Student: The target is human MAGUK p55 subfamily member 5: GPLGSGETVKIVRIEKARDIPLGATVRNEMDSVIISRIVKGGAAEKSGLLHEGDEVLEINGIEIRGKDVNEVFDLLSDMHGTLTFVLIPS

The starting nanobody, numbered sequentially along its chain, is: QVQLVETGGGLVQPGGSLRLSCTASGFTFSKAGMTWYRQAPGKQRELVAVISSSGDSTNYTDSVRGRFTISRDNTKNMVYLQMNSLKPEDTAVYYCNVEFFDSWGQGTQVTVSS

Computed backbone of the complex, before any changes:
């Protein structure tokens, strides 16, 4: 099936200050939103909790699957504080 | 489509200055925090400086703090990096970027060499 048995959903929390970028970029892969790059110095890299290839399902209760990158940007561009990610690890 | 165009790089002696510019389109610039990154040959692209959407908050990686200044002009959709007291270790291709988008320009080469 589309989700294959054995897939695990992981919930992580990352503190995002206004003056530090998340440092994680995404790309669309079919209906999925996939982390494409973790950049040195950002909150994602410092946390160690996000990795290239992870699929993002939700952030702070906002459904991400099925959205293109522009929609993700429009929903999330000013977010800071505790960001709760629901992921399918790569 | 997000487009980011970096200019202003060049060859400069240690201790010199350069001002980089980034023209942005394809997203609502005034809502976006902007970041400068750099990448030296064989190294990972790394954070240099970040500026909030309004310009009221900035931060820098430790190695450039006090020497580089990030700024923005929301009326022109531009972000800038003033680089002073340049060192050979600042040699890299510099990129600007907007959060979440894996869209990158060609960058602008900065070479600091005596």
């Amino acid at each position: 099936g589309p989700l294959g048995s054995g897939e695990t959903v992981k919930i992580v929390r990352i503190e995002k200050a206004r003056d530090i970028p998340l440092g994680a970029t995404v790309r669309n892969e079919m209906d999925s939103v996939i982390i494409s790059r973790i950049v040195k110095g950002g909150a994602a890299e410092k946390s160690g909790l996000l990795h290239e290839g992870d699929e993002v399902l939700e952030i702070n209760g906002i459904e991400i699957r099925g959205k293109d990158v522009n929609e993700v940007f429009d929903l999330l561009s000013d977010m800071h504080g505790t960001l709760t990610f629901v992921l399918i690890p790569s | 489509q997000v487009q980011l165009v970096e200019t202003g790089g060049g060859l400069v002696q240690p201790g010199g200055s350069l001002r980089l510019s980034c023209t942005a389109s394809g997203f609502t610039f005034s809502k976006a925090g902007m970041t400068w990154y750099r990448q030296a040959p064989g190294k990972q692209r790394e954070l240099v400086a970040v500026i909030s959407s309004s310009g009221d908050s900035t931060n820098y990686t430790d190695s450039v703090r006090g020497r580089f200044t990030i700024s923005r002009d929301n009326t022109k959709n531009m972000v800038y990096l003033q680089m002073n007291s340049l060192k050979p270790e600042d040699t890299a291709v510099y990129y600007c970027n907007v959060e979440f988008f894996d869209s990158w320009g060609q960058g602008t080469q900065v070479t600091v060499s005596s």

Tutor: All structures and binding changes here come from computational prediction, not from the lab.

Student: Does D102->G make the binder stick better?

Tutor: No, predicted binding stays roughly where it was, so the baseline is unchanged. In the binder's CDR3, D102 lies against target T25, hydrogen-bonds to S36 and forms a salt bridge with R37. Glycine only grazes T25 and V26. The binder's framework gains contacts, including Q44 with target K40, which may offset the loss.

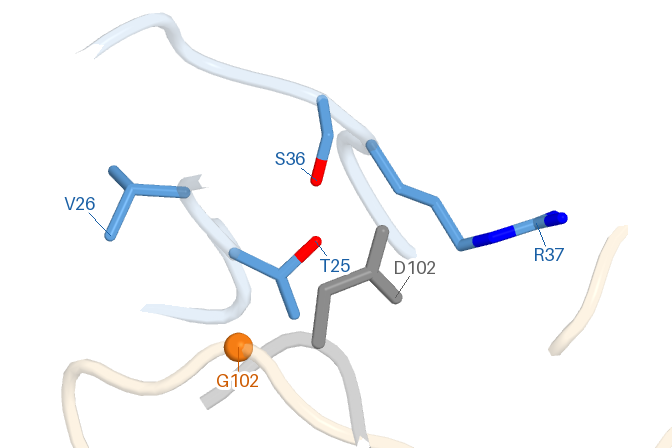
D102->G near target T25, S36 and R37, with the old side chain gray, the new one orange and target residues blue. Throughout, dashed lines are the polar contacts of just the one model drawn; the text follows the consensus of the predictions, so the two can differ.

Student: Which binds more strongly, T28->R + E99->D or the baseline?

Tutor: The variant is predicted to be far stronger and becomes the baseline. R28 in CDR1 only brushes target F73 and D74. In CDR3, D99 keeps the glutamate's contacts, lying against target P21 and L22 and hydrogen-bonding to the backbone of L22 and G23. Binder K31 newly engages target F73, D74 and S77. The shorter acid may seat the binder better, but neither mutation can be credited alone.

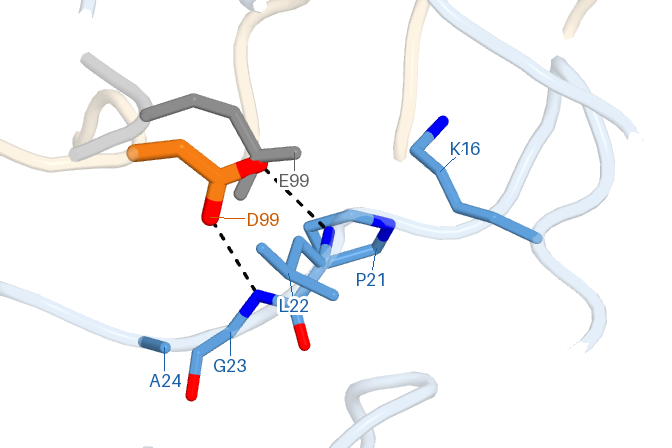
E99->D beside target P21, L22 and G23.

Student: What happens with A32->V + D56->G?

Tutor: Binding probably deteriorates sharply. In CDR1, valine keeps alanine's contact with target F73 and adds S77, but binder K31 loses its packing against F73 and D74. In CDR2, glycine gives up D56's salt bridge to target R18. Crowding, the lost charge pair or both could be responsible.

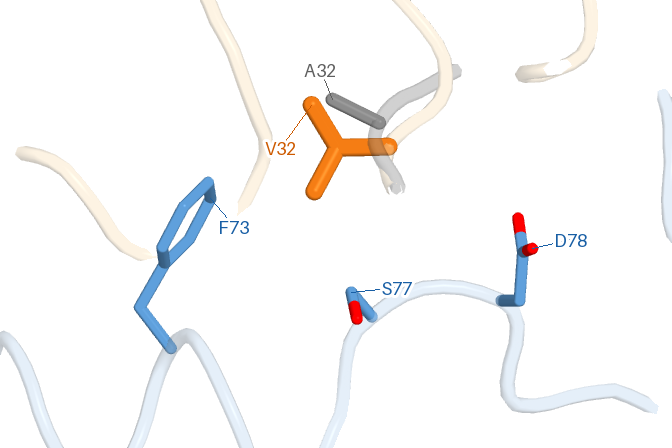
A32->V near target F73 and S77.

Student: So if I introduce V98->W + F100->R, does binding go down?

Tutor: Yes, it is predicted to drop steeply, and no reliable bound arrangement emerges. Binder V98 only skims target F73, but F100 nestles among L22, V72, F73 and L76 while pairing its backbone with A24 and V26. A charge probably suits that greasy pocket badly, though the bulky tryptophan may also interfere.

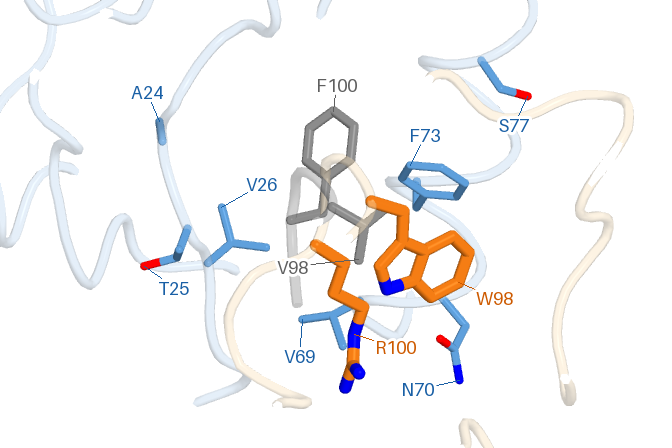
V98->W + F100->R with target A24, V26 and F73.

Student: How does binding shift, if at all, with R28->T + D99->F?

Tutor: It shifts far downward in the prediction, which cannot place the binder with confidence. Binder R28 has only faint contacts to lose. Phenylalanine, however, cannot accept the hydrogen bonds that D99 takes from the backbone of target L22 and G23, making it the likelier cause.

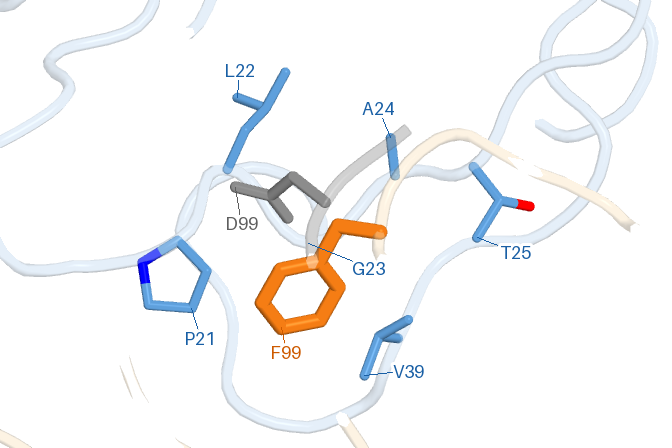
D99->F by target P21, L22 and G23.

Student: Does D99->S improve binding?

Tutor: No, predicted binding is much worse. Serine loses the contacts with target P21, L22 and G23, and the binder shifts, leaving S99 with a backbone hydrogen bond to T25. This mutation comes alone, so position 99 itself matters. A carboxylate, as in aspartate or glutamate, seems to grip this target loop in a way a small hydroxyl cannot.

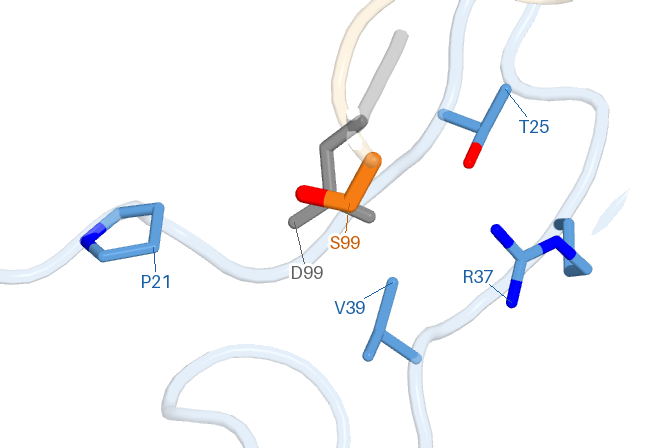
D99->S near target P21, T25 and R37, with the old binder laid onto the new pose.

Student: How does R28->T + S57->H + D99->G rank against the baseline?

Tutor: The baseline is predicted to bind far more strongly, and the variant finds no dependable position. S57 in CDR2 has only glancing contact with target R18 and D19. Glycine at 99 again removes the acid, which fits the serine result, although the other mutations may contribute.

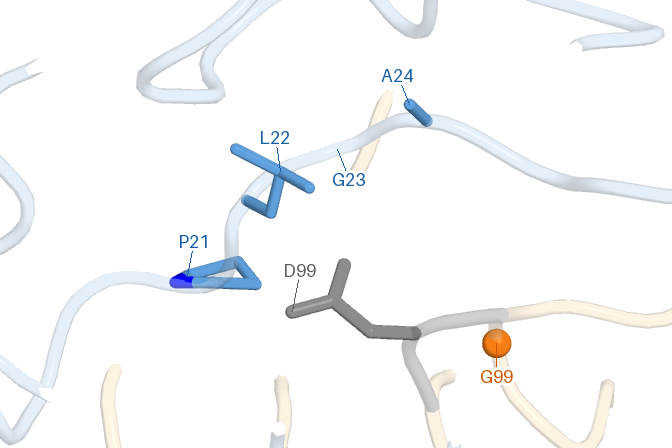
D99->G beside target P21, L22 and G23.

Student: What happens when the binder carries F100->Y?

Tutor: Binding probably stays level, and the baseline keeps phenylalanine. Tyrosine fits against the same target L22, V72, F73 and L76 and preserves the backbone pairing with A24 and V26. The ring seems to do the work, with the hydroxyl merely tolerated.

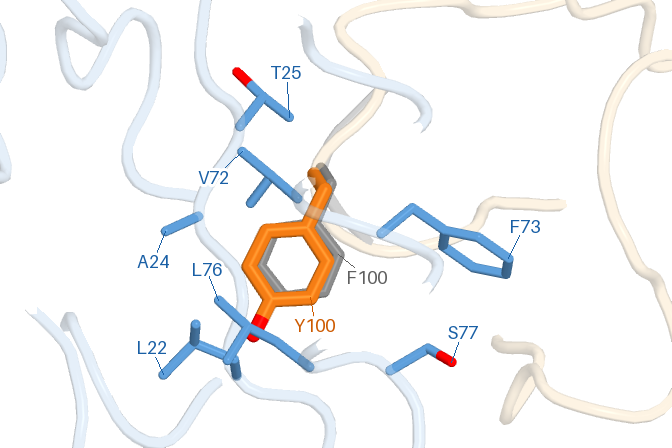
F100->Y among target L22, V72, F73 and L76.

Student: If I introduce G33->I, does binding go down?

Tutor: No, it is predicted to go up, and this is the new baseline. The CDR1 glycine makes no lasting contact, whereas isoleucine rests against target I20 and P21, plausibly covering unused hydrophobic surface. Elsewhere, binder V98 closes on target F73, and S57 replaces N59 in hydrogen-bonding to target D19.

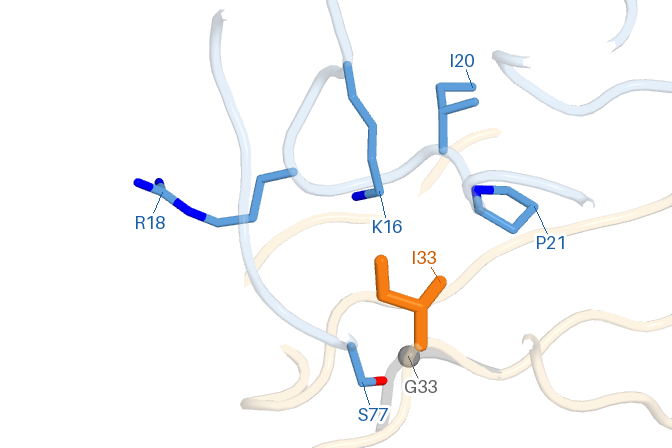
G33->I next to target I20 and P21.

Student: How does binding shift with K31->R + N59->D?

Tutor: The modelled shift is sharply downward. Binder K31 lies along the target helix at F73 and D74, hydrogen-bonds with D74 and S77, and forms a salt bridge with D78. Arginine keeps the bridge and a bond to S77 but loses the rest. In CDR2, D59 loses asparagine's contact with target D19, perhaps because the two acids repel. Either mutation could account for the fall.

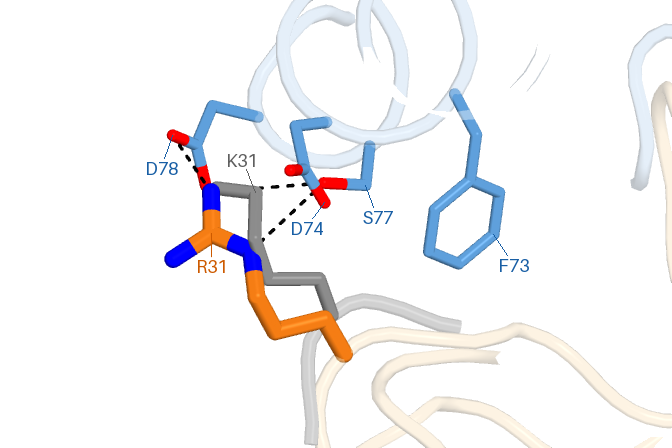
K31->R near target F73, D74, S77 and D78.

Student: Does F100->W make it stick better?

Tutor: No, predicted binding is about the same, so the baseline stands. Tryptophan keeps phenylalanine's contacts and extends to target V26 and I59, but binder I33 loses target P21 and binder V98 loses target F73. The pocket appears to accept a larger ring without rewarding it.

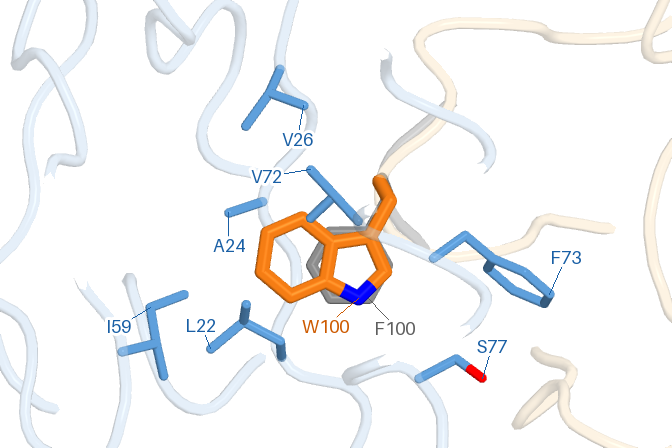
F100->W among target L22, V26, I59 and F73.

Student: Which is stronger, F27->A or the baseline?

Tutor: The baseline, by a wide predicted margin. F27 in CDR1 packs against target F73, which alanine cannot reach. Binder K31 also loses its hold on target D74 and its hydrogen bond to S77. The ring probably both covers F73 and helps position its own loop.

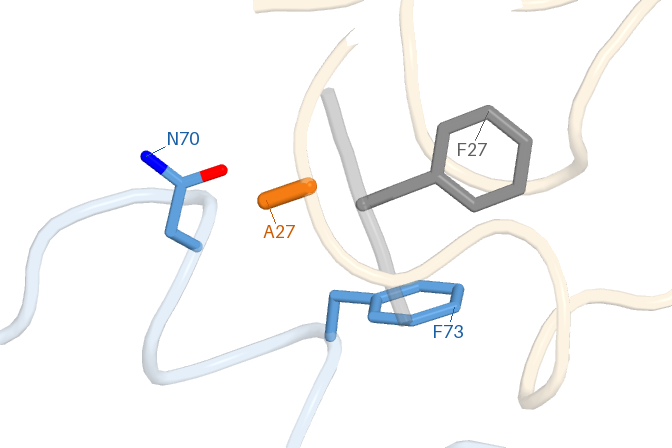
F27->A near target N70 and F73.

Student: What happens with K31->N + S53->F + F101->S?

Tutor: Binding probably deteriorates badly, with no trustworthy complex predicted. Asparagine cannot make K31's salt bridge to target D78. In CDR2, a large ring replaces S53, which just brushes D78. In CDR3, serine removes the ring that covers target V69, N70 and F73. All three affect the same helical region, and their effects cannot be separated.

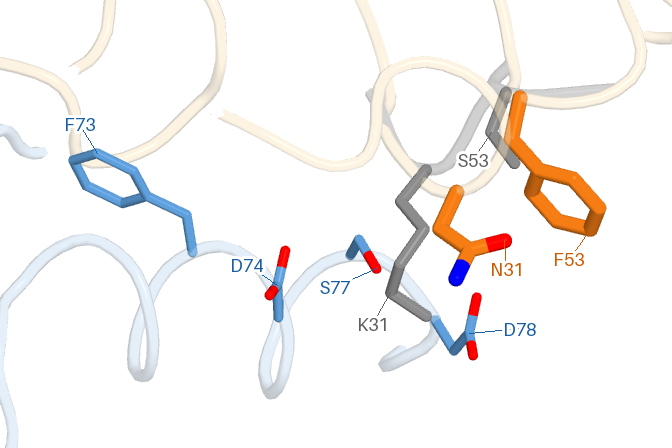
K31->N + S53->F near target D74, S77 and D78.

Student: Does binding go down with K31->W + I33->W + T58->R?

Tutor: Yes, it drops heavily in the prediction. Binder W31 still lies on the target helix but lacks the salt bridge to D78. W33 contacts target D19, I20 and P21, while R58 in CDR2 loses threonine's faint touch on D19. The binder shifts, pulling its F27 off target F73 and its Y37 off V39 and K40. The two big rings may gain local contact at the cost of overall fit.

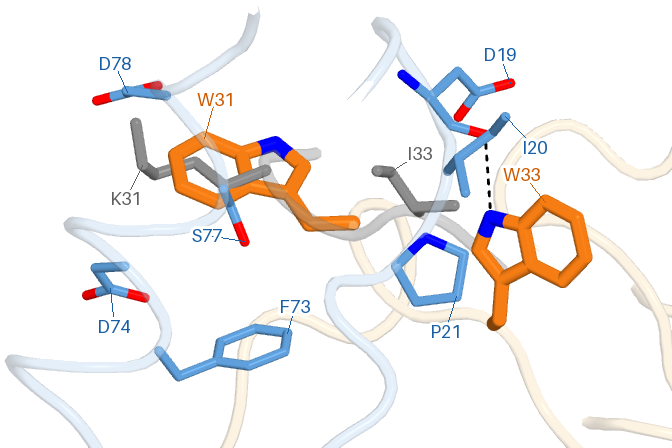
K31->W + I33->W with target D19, P21, F73 and D78.

Student: How does binding shift with R28->T + I33->G + F101->L?

Tutor: It is expected to shift far downward. The two reversions remove binder R28's contact with target D74 and I33's with I20 and P21. Leucine at 101 retains target F73 but misses V69 and N70. Undoing the helpful isoleucine probably explains some of the loss, so leucine's own cost is unclear.

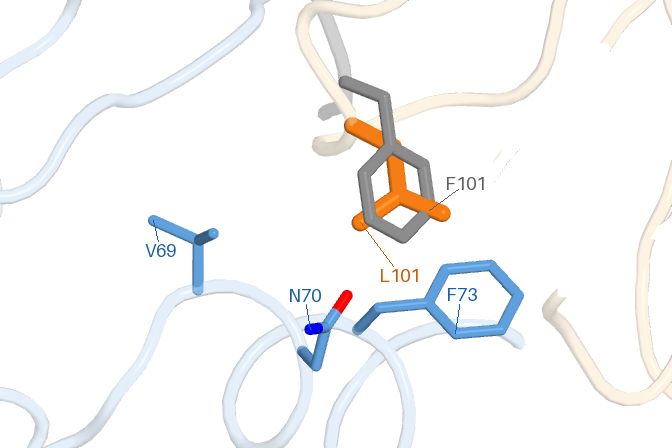
F101->L beside target V69, N70 and F73.

Student: Does S57->K + F100->W + D102->E improve binding?

Tutor: Yes, predicted binding improves, and this becomes the baseline. Binder K57 trades a hydrogen bond to target D19 for packing against R18. W100 again reaches target V26 and I59. E102 gives up the salt bridge with target R37 but hydrogen-bonds to S36. Tryptophan alone makes no difference, so the gain presumably needs at least one of the other mutations; the contacts don't reveal which.

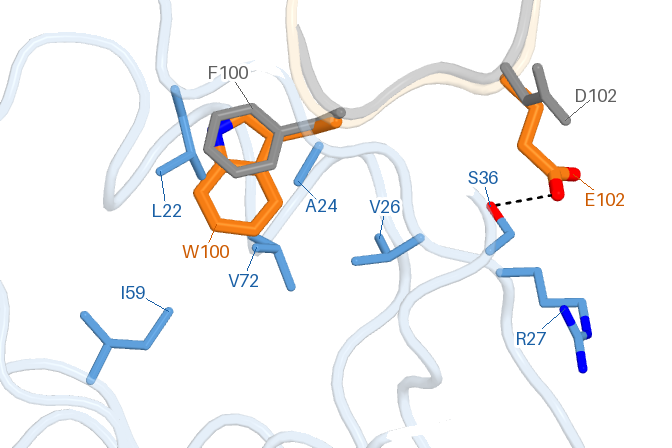
F100->W + D102->E with target V26, S36 and I59.

Student: Which design is best overall, and what does this target want?

Tutor: The best carries T28->R + G33->I + S57->K + E99->D + F100->W + D102->E and is predicted to bind far better than the start: QVQLVETGGGLVQPGGSLRLSCTASGFRFSKAIMTWYRQAPGKQRELVAVISSSGDKTNYTDSVRGRFTISRDNTKNMVYLQMNSLKPEDTAVYYCNVDWFESWGQGTQVTVSS

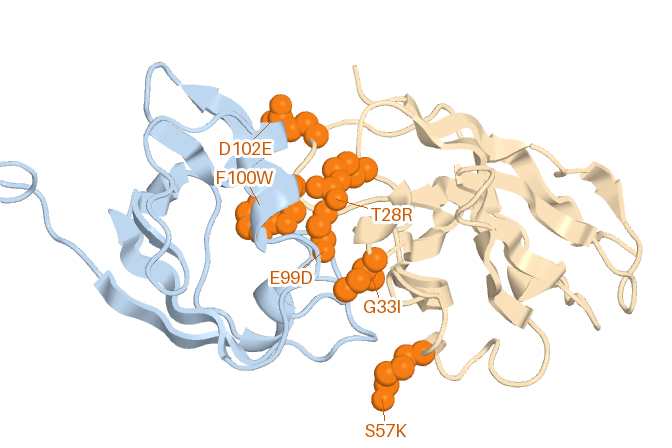
The final complex, with the target pale blue, the binder pale orange and side chains that differ from the start as orange spheres.

Tutor: The predictions favor an acid at binder position 99, aspartate in the best design, to hold the backbone of target L22 and G23. Beside it, position 100 suits an aromatic ring in the pocket lined by target L22, V72, F73 and L76, with phenylalanine, tyrosine and tryptophan about equal. Binder F27 is needed against target F73, and isoleucine at 33 helps, probably by covering the target's I20 and P21 loop.

On evidence from combined mutations only, they also favor keeping binder F101 on the helix, K31 paired with target D78 and D56 paired with target R18. Positions 57 and 102 allow more variation, with lysine and glutamate in the best design.

The predictions argue against removing the acid at 99 or the ring at 27 and, less certainly, against a charge at 100, an acid facing target D19, or tryptophans crowded into CDR1.